# Binding the strand edges of a 4Fe-4S single cluster domain-containing protein

The binder covers a surface made of two stretches of strand, one near each end of the target chain, together with neighbouring loops and helices. The target is a 4Fe-4S single cluster domain-containing protein from Eubacteriales, and the design is a 66-residue minibinder. All structures and outcomes here are predicted by a model, and none is measured.

Target sequence: MYIARILYPVKVLGPGNRIGIWFVGCHHRCKGCSNPELWKVDEKYFITIDQVEKLIRTVAAENEIDGFTITGGDPVEQADELTNLLTRVVDISQDVILYTGYRRKELTSEAQIKLLERVSVLIDGEYKEEMNDGAFLRGSSNQVVHILNDAYCEKYENYIRDNHNEIQNFMINNEVISVGIHNKGFRF

Starting binder: MIEIIEDENGEIIVILTKKELKKLKKKLKKKGIQNFSHPEEGKSLLQFDVATGKLIIYKVKDDDEQ

The two are predicted to dock like this:
Amino acid sequence: MYIARILYPVKVLGPGNRIGIWFVGCHHRCKGCSNPELWKVDEKYFITIDQVEKLIRTVAAENEIDGFTITGGDPVEQADELTNLLTRVVDISQDVILYTGYRRKELTSEAQIKLLERVSVLIDGEYKEEMNDGAFLRGSSNQVVHILNDAYCEKYENYIRDNHNEIQNFMINNEVISVGIHNKGFRF
Amino acid sequence: MIEIIEDENGEIIVILTKKELKKLKKKLKKKGIQNFSHPEEGKSLLQFDVATGKLIIYKVKDDDEQ
């Protein structure tokens, strides 16, 4: 599977202390995309599912894991690998947020349907900078938050009601990686 | 003193005292970058960069009494 980074704790893309996973590969070319460097697949981003699971379990051994946030490029382009990973770690958490530039109705392949069975909250649609209205958890108002797992409905309704967008910055390789929903025109 | 431990698997553990964490926060703020992620007492910060194969785990310990 092709992954740029794994971060813990991610606190600004879903409730609690989450493992964030940034996939590599995206066919969308959204203006003002937060991760344009993740559009192009490169073999340096290759990692096995076993290696990713081992890392997740290393975190879980010493820390509380409240869920997973899956983002980066477009993770649905690696639906089979992602489904396999999420299935392996279901004992850690079933709270999964997935960001995609596709619409939910476009996710019709067998692999994509199986992936969505492991997803609690889907945030679909291309980021459109001109429609960035500061809506919580969404980059732009054309994107929709879908609660796919009813067990999480109350958790996410409370989360959306009680919170606002925040930024979380990481220093990685002398570079700042900015995580979260940015205001319109942010360049960081 | 910041401690850097490399384990048997090549994983890097960075242990900061509370004083060193405060110094890091001030340095980051001076660069005009706010809301930097950092470890907390009893909670790790983990960063894995696949392209470099670099795994770093940051932890906080009590300050030395000397």
């Amino acid at each position: 599977m092709y992954i740029a980074r794994i971060l813990y704790p991610v606190k600004v893309l879903g409730p609690g202390n989450r493992i964030g996973i940034w996939f590599v590969g995206c066919h969308h070319r959204c203006k003002g995309c937060s991760n344009p460097e993740l559009w192009k697949v490169d073999e340096k981003y290759f990692i096995t599912i076993d290696q990713v699971e081992k890392l997740i379990r290393t975190v879980a051994a010493e820390n509380e894991i409240d869920g997973f946030t899956i983002t980066g490029g477009d993770p649905v382009e690696q639906a089979d690998e992602l489904t396999n990973l999420l299935t392996r770690v279901v004992d850690i958490s079933q709270d999964v947020i997935l960001y995609t530039g596709y619409r939910r109705k476009e996710l019709t392949s067998e692999a994509q349907i199986k992936l969505l069975e492991r997803v609690s909250v889907l945030i679909d649609g291309e980021y459109k900078e001109e429609m960035n209205d500061g809506a919580f958890l969404r980059g732009s108002s054309n994107q929709v938050v879908h609660i796919l797992n009813d067990a999480y409905c109350e958790k996410y309704e409370n989360y959306i009601r009680d919170n606002h967008n925040e930024i979380q910055n990481f220093m990685i390789n002398n570079e700042v990686i900015s995580v979260g929903i940015h205001n319109k025109g942010f360049r960081f | 003193m910041i401690e850097i431990i490399e384990d048997e698997n090549g994983e890097i553990i960075v242990i900061l005292t509370k004083k060193e964490l405060k110094k890091l926060k001030k340095k980051l703020k001076k660069k005009g970058i706010q809301n930097f992620s950092h470890p907390e007492e009893g909670k790790s910060l983990l960063q894995f960069d696949v392209a470099t194969g670099k795994l770093i785990i940051y932890k906080v310990k009590d300050d030395d009494e000397q």

The binder's third strand pairs with the backbone of target Ile6 and Tyr8, while the loop before it runs alongside target Asn169. Residues belong to the binder unless marked as the target's. Each mutant is made from and compared with the reference, the best design so far.

## The third strand and its flanking loops

Q: With tryptophan in place of Ile33 and Leu45, and glutamine in place of Ser44, is predicted binding increased, decreased or unchanged?

A: Decreased. Trp33 loses isoleucine's contact with target Val176, and nearby hydrogen bonds to target Gln168 and Asn169 disappear. Gln44 keeps its backbone bond to target Asn63, and Trp45 touches target Pro9 as well as Phe170. The bulky rings may displace the loop.

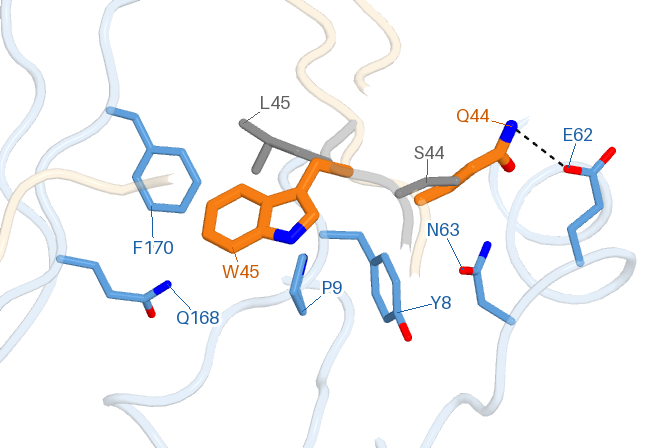
Glutamine in place of Ser44 and tryptophan in place of Leu45 near target Pro9, Asn63 and Phe170, with old side chains gray, new ones orange and target residues blue. In every panel, a dashed line is a polar contact in that particular model; a bond that most other predictions lack is treated as absent in the text.

Q: Do threonine in place of Asn35, glutamate in place of Val50 and histidine in place of Thr52 compromise recognition of the target?

A: Yes, predicted recognition is severely compromised. No reliable bound arrangement emerges, so the new contacts are unknown. Val50 normally nestles among target Ile3, Ala4, Tyr45 and Ile47, where a charge is plausibly costly, though the other changes may contribute.

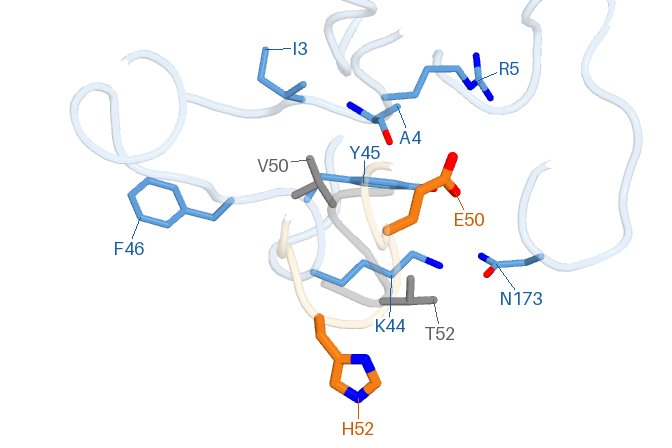
Glutamate in place of Val50 and histidine in place of Thr52, with target Ile3, Tyr45 and Asn173.

Q: Does proline in place of Gln34 damage binding?

A: It doesn't; modelled binding is stable. Position 34 bonds to target Asn169 through its backbone, and proline preserves that link. Asn35 gains a bond to target Ile167 without evident benefit, and Gln34 stays.

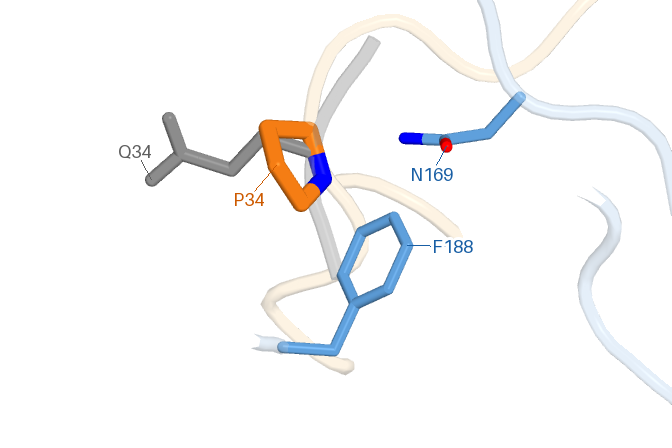
Proline in place of Gln34, with target Asn169 and Phe188.

Q: How do threonine in place of Ser37, isoleucine in place of Phe48 and arginine in place of Lys59 affect affinity?

A: Predicted affinity decreases. Thr37 retains serine's contacts, and Arg59 retains the salt bridge to target Glu62. Ile48 still meets target Ile6 and Leu55 but no longer reaches target Ile47, suggesting that the larger ring fills this hydrophobic patch better.

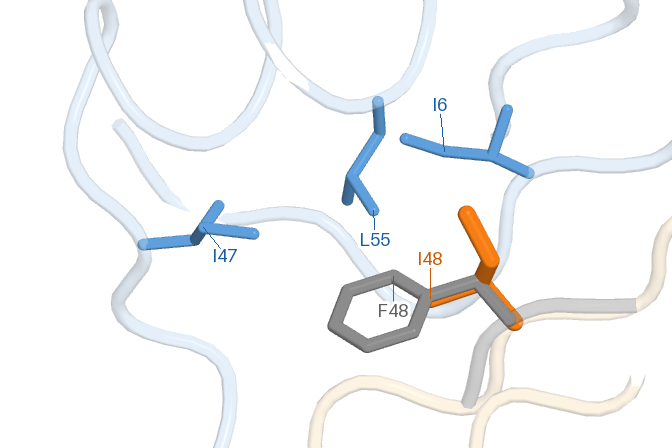
Isoleucine in place of Phe48, with target Ile6, Ile47 and Leu55.

Q: Are valine in place of Ile33, tryptophan in place of Phe36 and asparagine in place of Ser37 an upgrade over the reference?

A: No, they are a sideways move for predicted binding and are not kept. Val33 adds contact with target Met171, while Trp36, like phenylalanine, only grazes the surface. Asn37 still bonds to target Gln168 and trades a side-chain bond to target Asn169 for one to target Pro9.

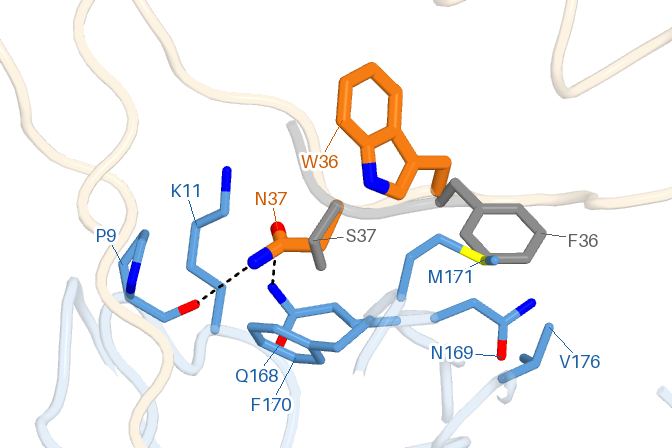
Asparagine in place of Ser37 and tryptophan in place of Phe36, with target Pro9, Gln168 and Met171.

Q: With aspartate in place of Ile13 and alanine in place of Leu16 and Ser37, does computed binding rise, fall or hold?

A: It falls. Ala37 gives up serine's side-chain hydrogen bonds but keeps its backbone pairing with target Asn169 and its contact with target Phe170. Positions 13 and 16, on the second strand, have no lasting target contact before or after, so any harm there may come from loosening the binder's fold.

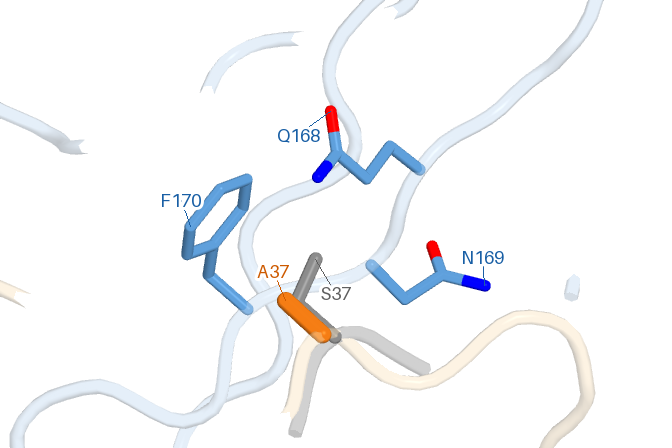
Alanine in place of Ser37, with target Gln168, Asn169 and Phe170.

Q: Do lysine in place of Gln34, glutamine in place of Phe48 and glutamate in place of Asp49 compromise recognition?

A: Yes, predicted recognition suffers greatly, and the binder cannot be placed with confidence. In the reference, Phe48 sits among nonpolar target side chains and Asp49 bonds to target Asn173. Losing the ring is a plausible cause, but it is not tested alone.

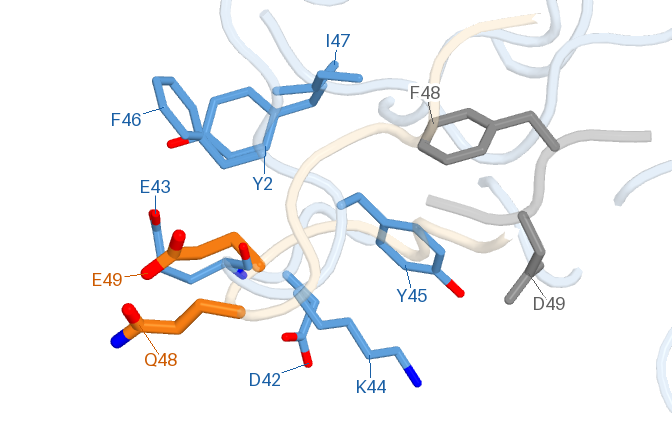
Glutamine in place of Phe48 and glutamate in place of Asp49, laid onto the reference's pose, with target Tyr45, Phe46 and Ile47.

## The polar rim and the adjoining strands

Q: Does glutamine in place of Lys43 damage binding?

A: It doesn't; predicted binding improves, and this mutant becomes the reference. Lysine at this loop position only brushes target Asn17 and Asn63. Glutamine rests against target Pro9 and hydrogen-bonds to target Lys11 and Asn17. A neutral amide probably suits the neighbourhood of a target lysine better than another positive charge.

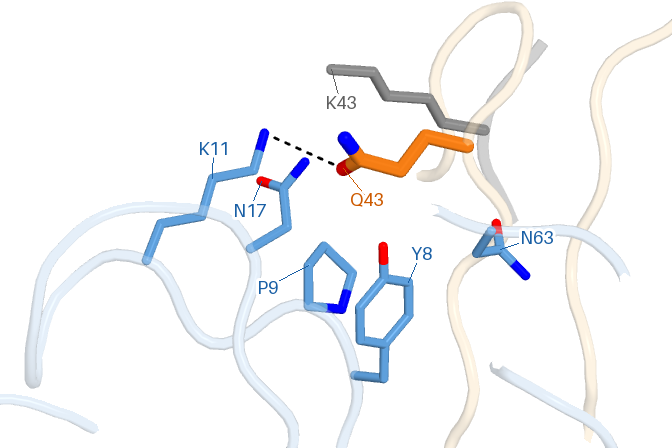
Glutamine in place of Lys43, with target Pro9, Lys11 and Asn17.

Q: What do asparagine in place of Gln43, lysine in place of Leu55 and arginine in place of Lys59 do to affinity?

A: Expected affinity decreases. The shorter Asn43 bonds to target Tyr8 and Asn17 but loses target Pro9 and Lys11. On the fourth strand, Lys55 largely gives up the hydrophobic contact with the target's own Leu55, while Arg59 keeps the salt bridge. Either loss could outweigh the packing gained along the third strand.

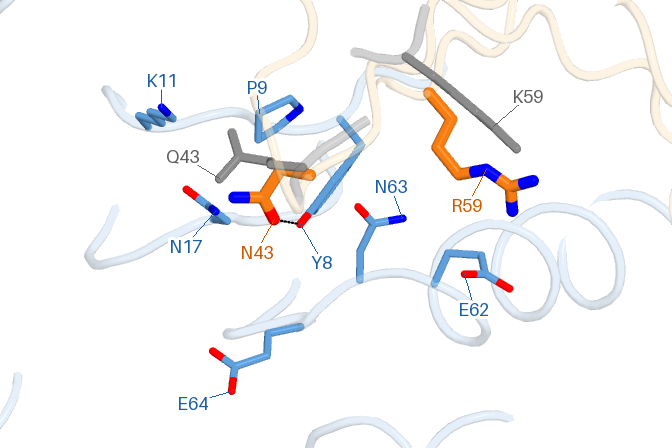
Asparagine in place of Gln43 and arginine in place of Lys59, with target Tyr8, Asn17 and Glu62.

Q: Is alanine in place of Gln47 an upgrade?

A: No, it is a predicted downgrade. From the third strand, Gln47 touches target Leu7 and Phe170 and bonds to the backbone of target Met171, bridging both stretches of the site. Alanine, apparently too short for this, touches only target Ile172. Gln43 also loses its contacts, and gains elsewhere do not compensate.

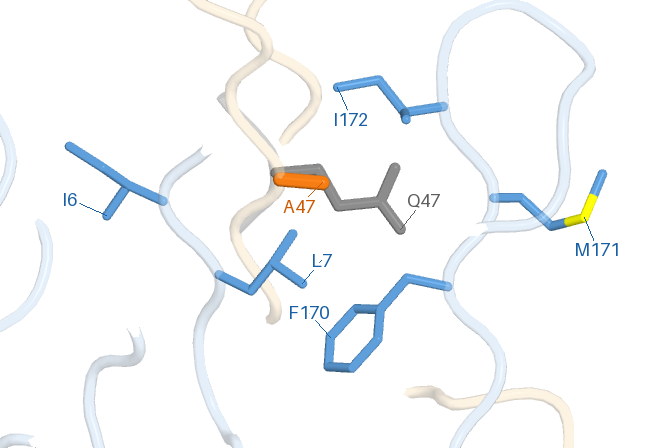
Alanine in place of Gln47, with target Leu7, Phe170, Met171 and Ile172.

Q: Does threonine in place of Ser44 leave modelled binding increased, decreased or unchanged?

A: Decreased. Threonine keeps serine's bonds to target Asn63, but neighbouring Gln43 loses its bonds to target Lys11 and Asn17. The branched side chain may shift the loop.

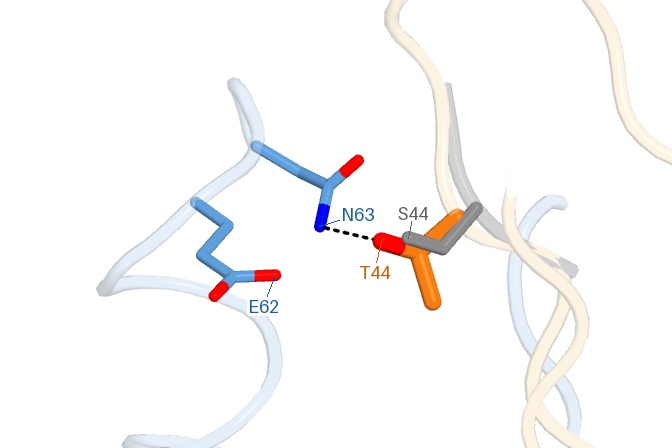
Threonine in place of Ser44, with target Glu62 and Asn63.

## The long loop and the strand edge

Q: Does tyrosine in place of Ser37 compromise recognition?

A: Yes, predicted recognition is badly compromised. Tyrosine keeps the backbone pairing but loses serine's side-chain bonds and its contact with target Phe170. The ring lies against target Pro9, Lys11 and Gln168, where it seems to crowd out Gln43, whose contacts vanish.

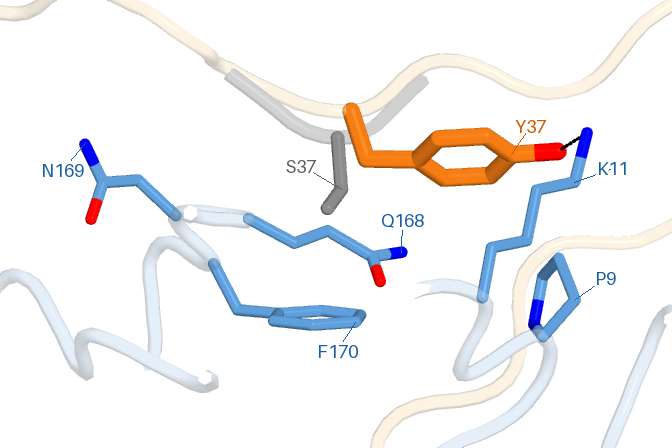
Tyrosine in place of Ser37, with target Pro9, Lys11 and Gln168.

Q: Does leucine in place of Phe36 damage binding?

A: It doesn't; computed binding holds, and the reference stays. Here Phe36 lies against target Phe170 and Met171, whereas leucine only skims the surface. Gln43 loses its bond to target Lys11, but new packing of Ile33 on target Val176 and Gln43 on target Tyr8 may offset these losses.

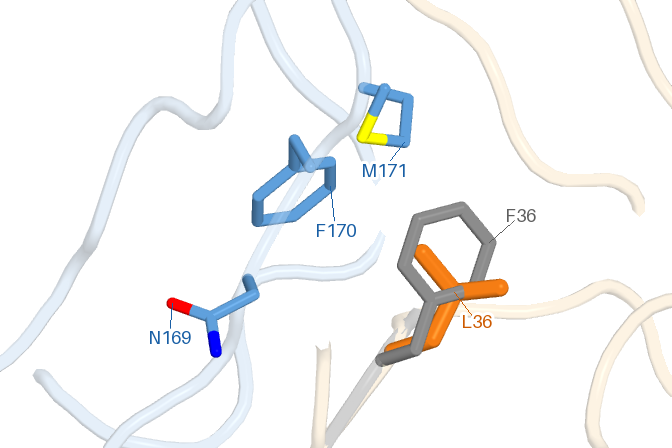
Leucine in place of Phe36, with target Asn169, Phe170 and Met171.

Q: How does affinity respond to threonine in place of Ser44, proline in place of Ala51 and arginine in place of Lys59?

A: Predicted affinity drops sharply. All three positions keep their contacts, including those of position 51 with target Lys44 and Tyr45. Gln43 loses its hydrogen bonds, as with Thr44 alone, but the contacts do not explain the larger drop.

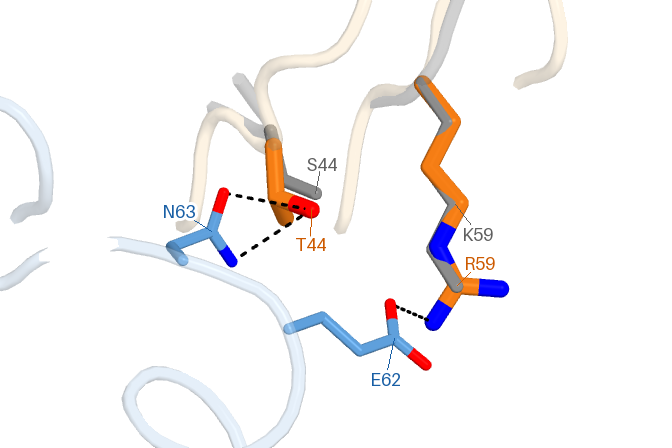
Threonine in place of Ser44 and arginine in place of Lys59, with target Glu62 and Asn63.

Q: Are leucine in place of Phe36, alanine in place of Ser37 and valine in place of Leu46 an upgrade?

A: Yes, they are a predicted upgrade, and all three are kept. Val46 retains the backbone bond to target Tyr8 and contact with target Val59, while exchanging packing on target Leu55 for target Tyr8. Leu36 makes only light contact and Ala37 sheds serine's side-chain bonds, but Ile33 and Gln43 gain packing. Valine's preference for strands may help, although no mutant isolates it.

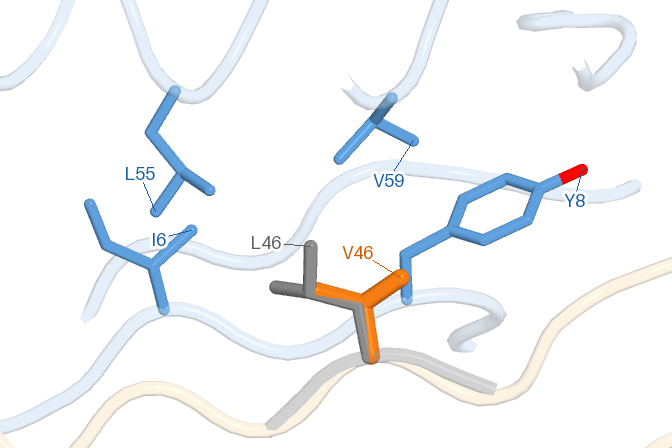
Valine in place of Leu46, with target Tyr8, Leu55 and Val59.

## The whole interface

The best design carries leucine in place of Phe36, alanine in place of Ser37, glutamine in place of Lys43 and valine in place of Leu46. It is predicted to bind far better than the start, with a confidently modelled interface.

Final binder: MIEIIEDENGEIIVILTKKELKKLKKKLKKKGIQNLAHPEEGQSLVQFDVATGKLIIYKVKDDDEQ

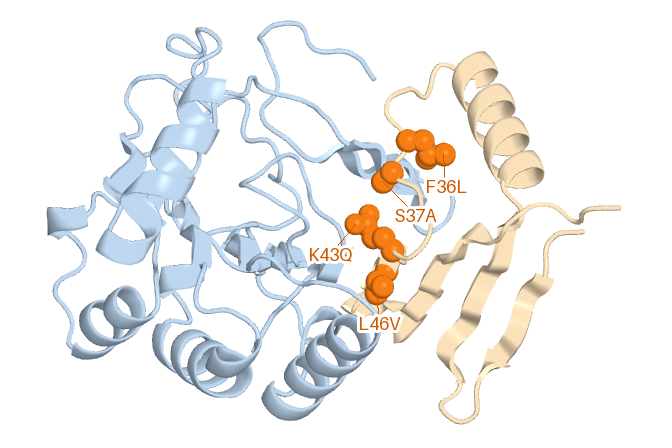
The final complex, with the target pale blue, the binder pale orange and side chains that differ from the start as orange spheres.

The predictions favor a binder that pairs its backbone with target Ala4, Ile6, Tyr8 and Asn169 and supports that pairing with nonpolar side chains: Ile33, Leu45, Val46, Phe48, Val50 and Leu55. Most evidence for these comes from combined changes. Single changes support glutamine at 43, reaching target Lys11 and Asn17, glutamine at 47, bridging the site, and serine at 44. Positions 34 and 36 tolerate some variation, and 37 accepts a small residue even without a hydroxyl.

The predictions disfavor a large ring at 37, threonine at 44 and alanine at 47. Less certainly, they argue against tryptophans at 33 and 45 and against polar or charged side chains at 48, 50 and 55.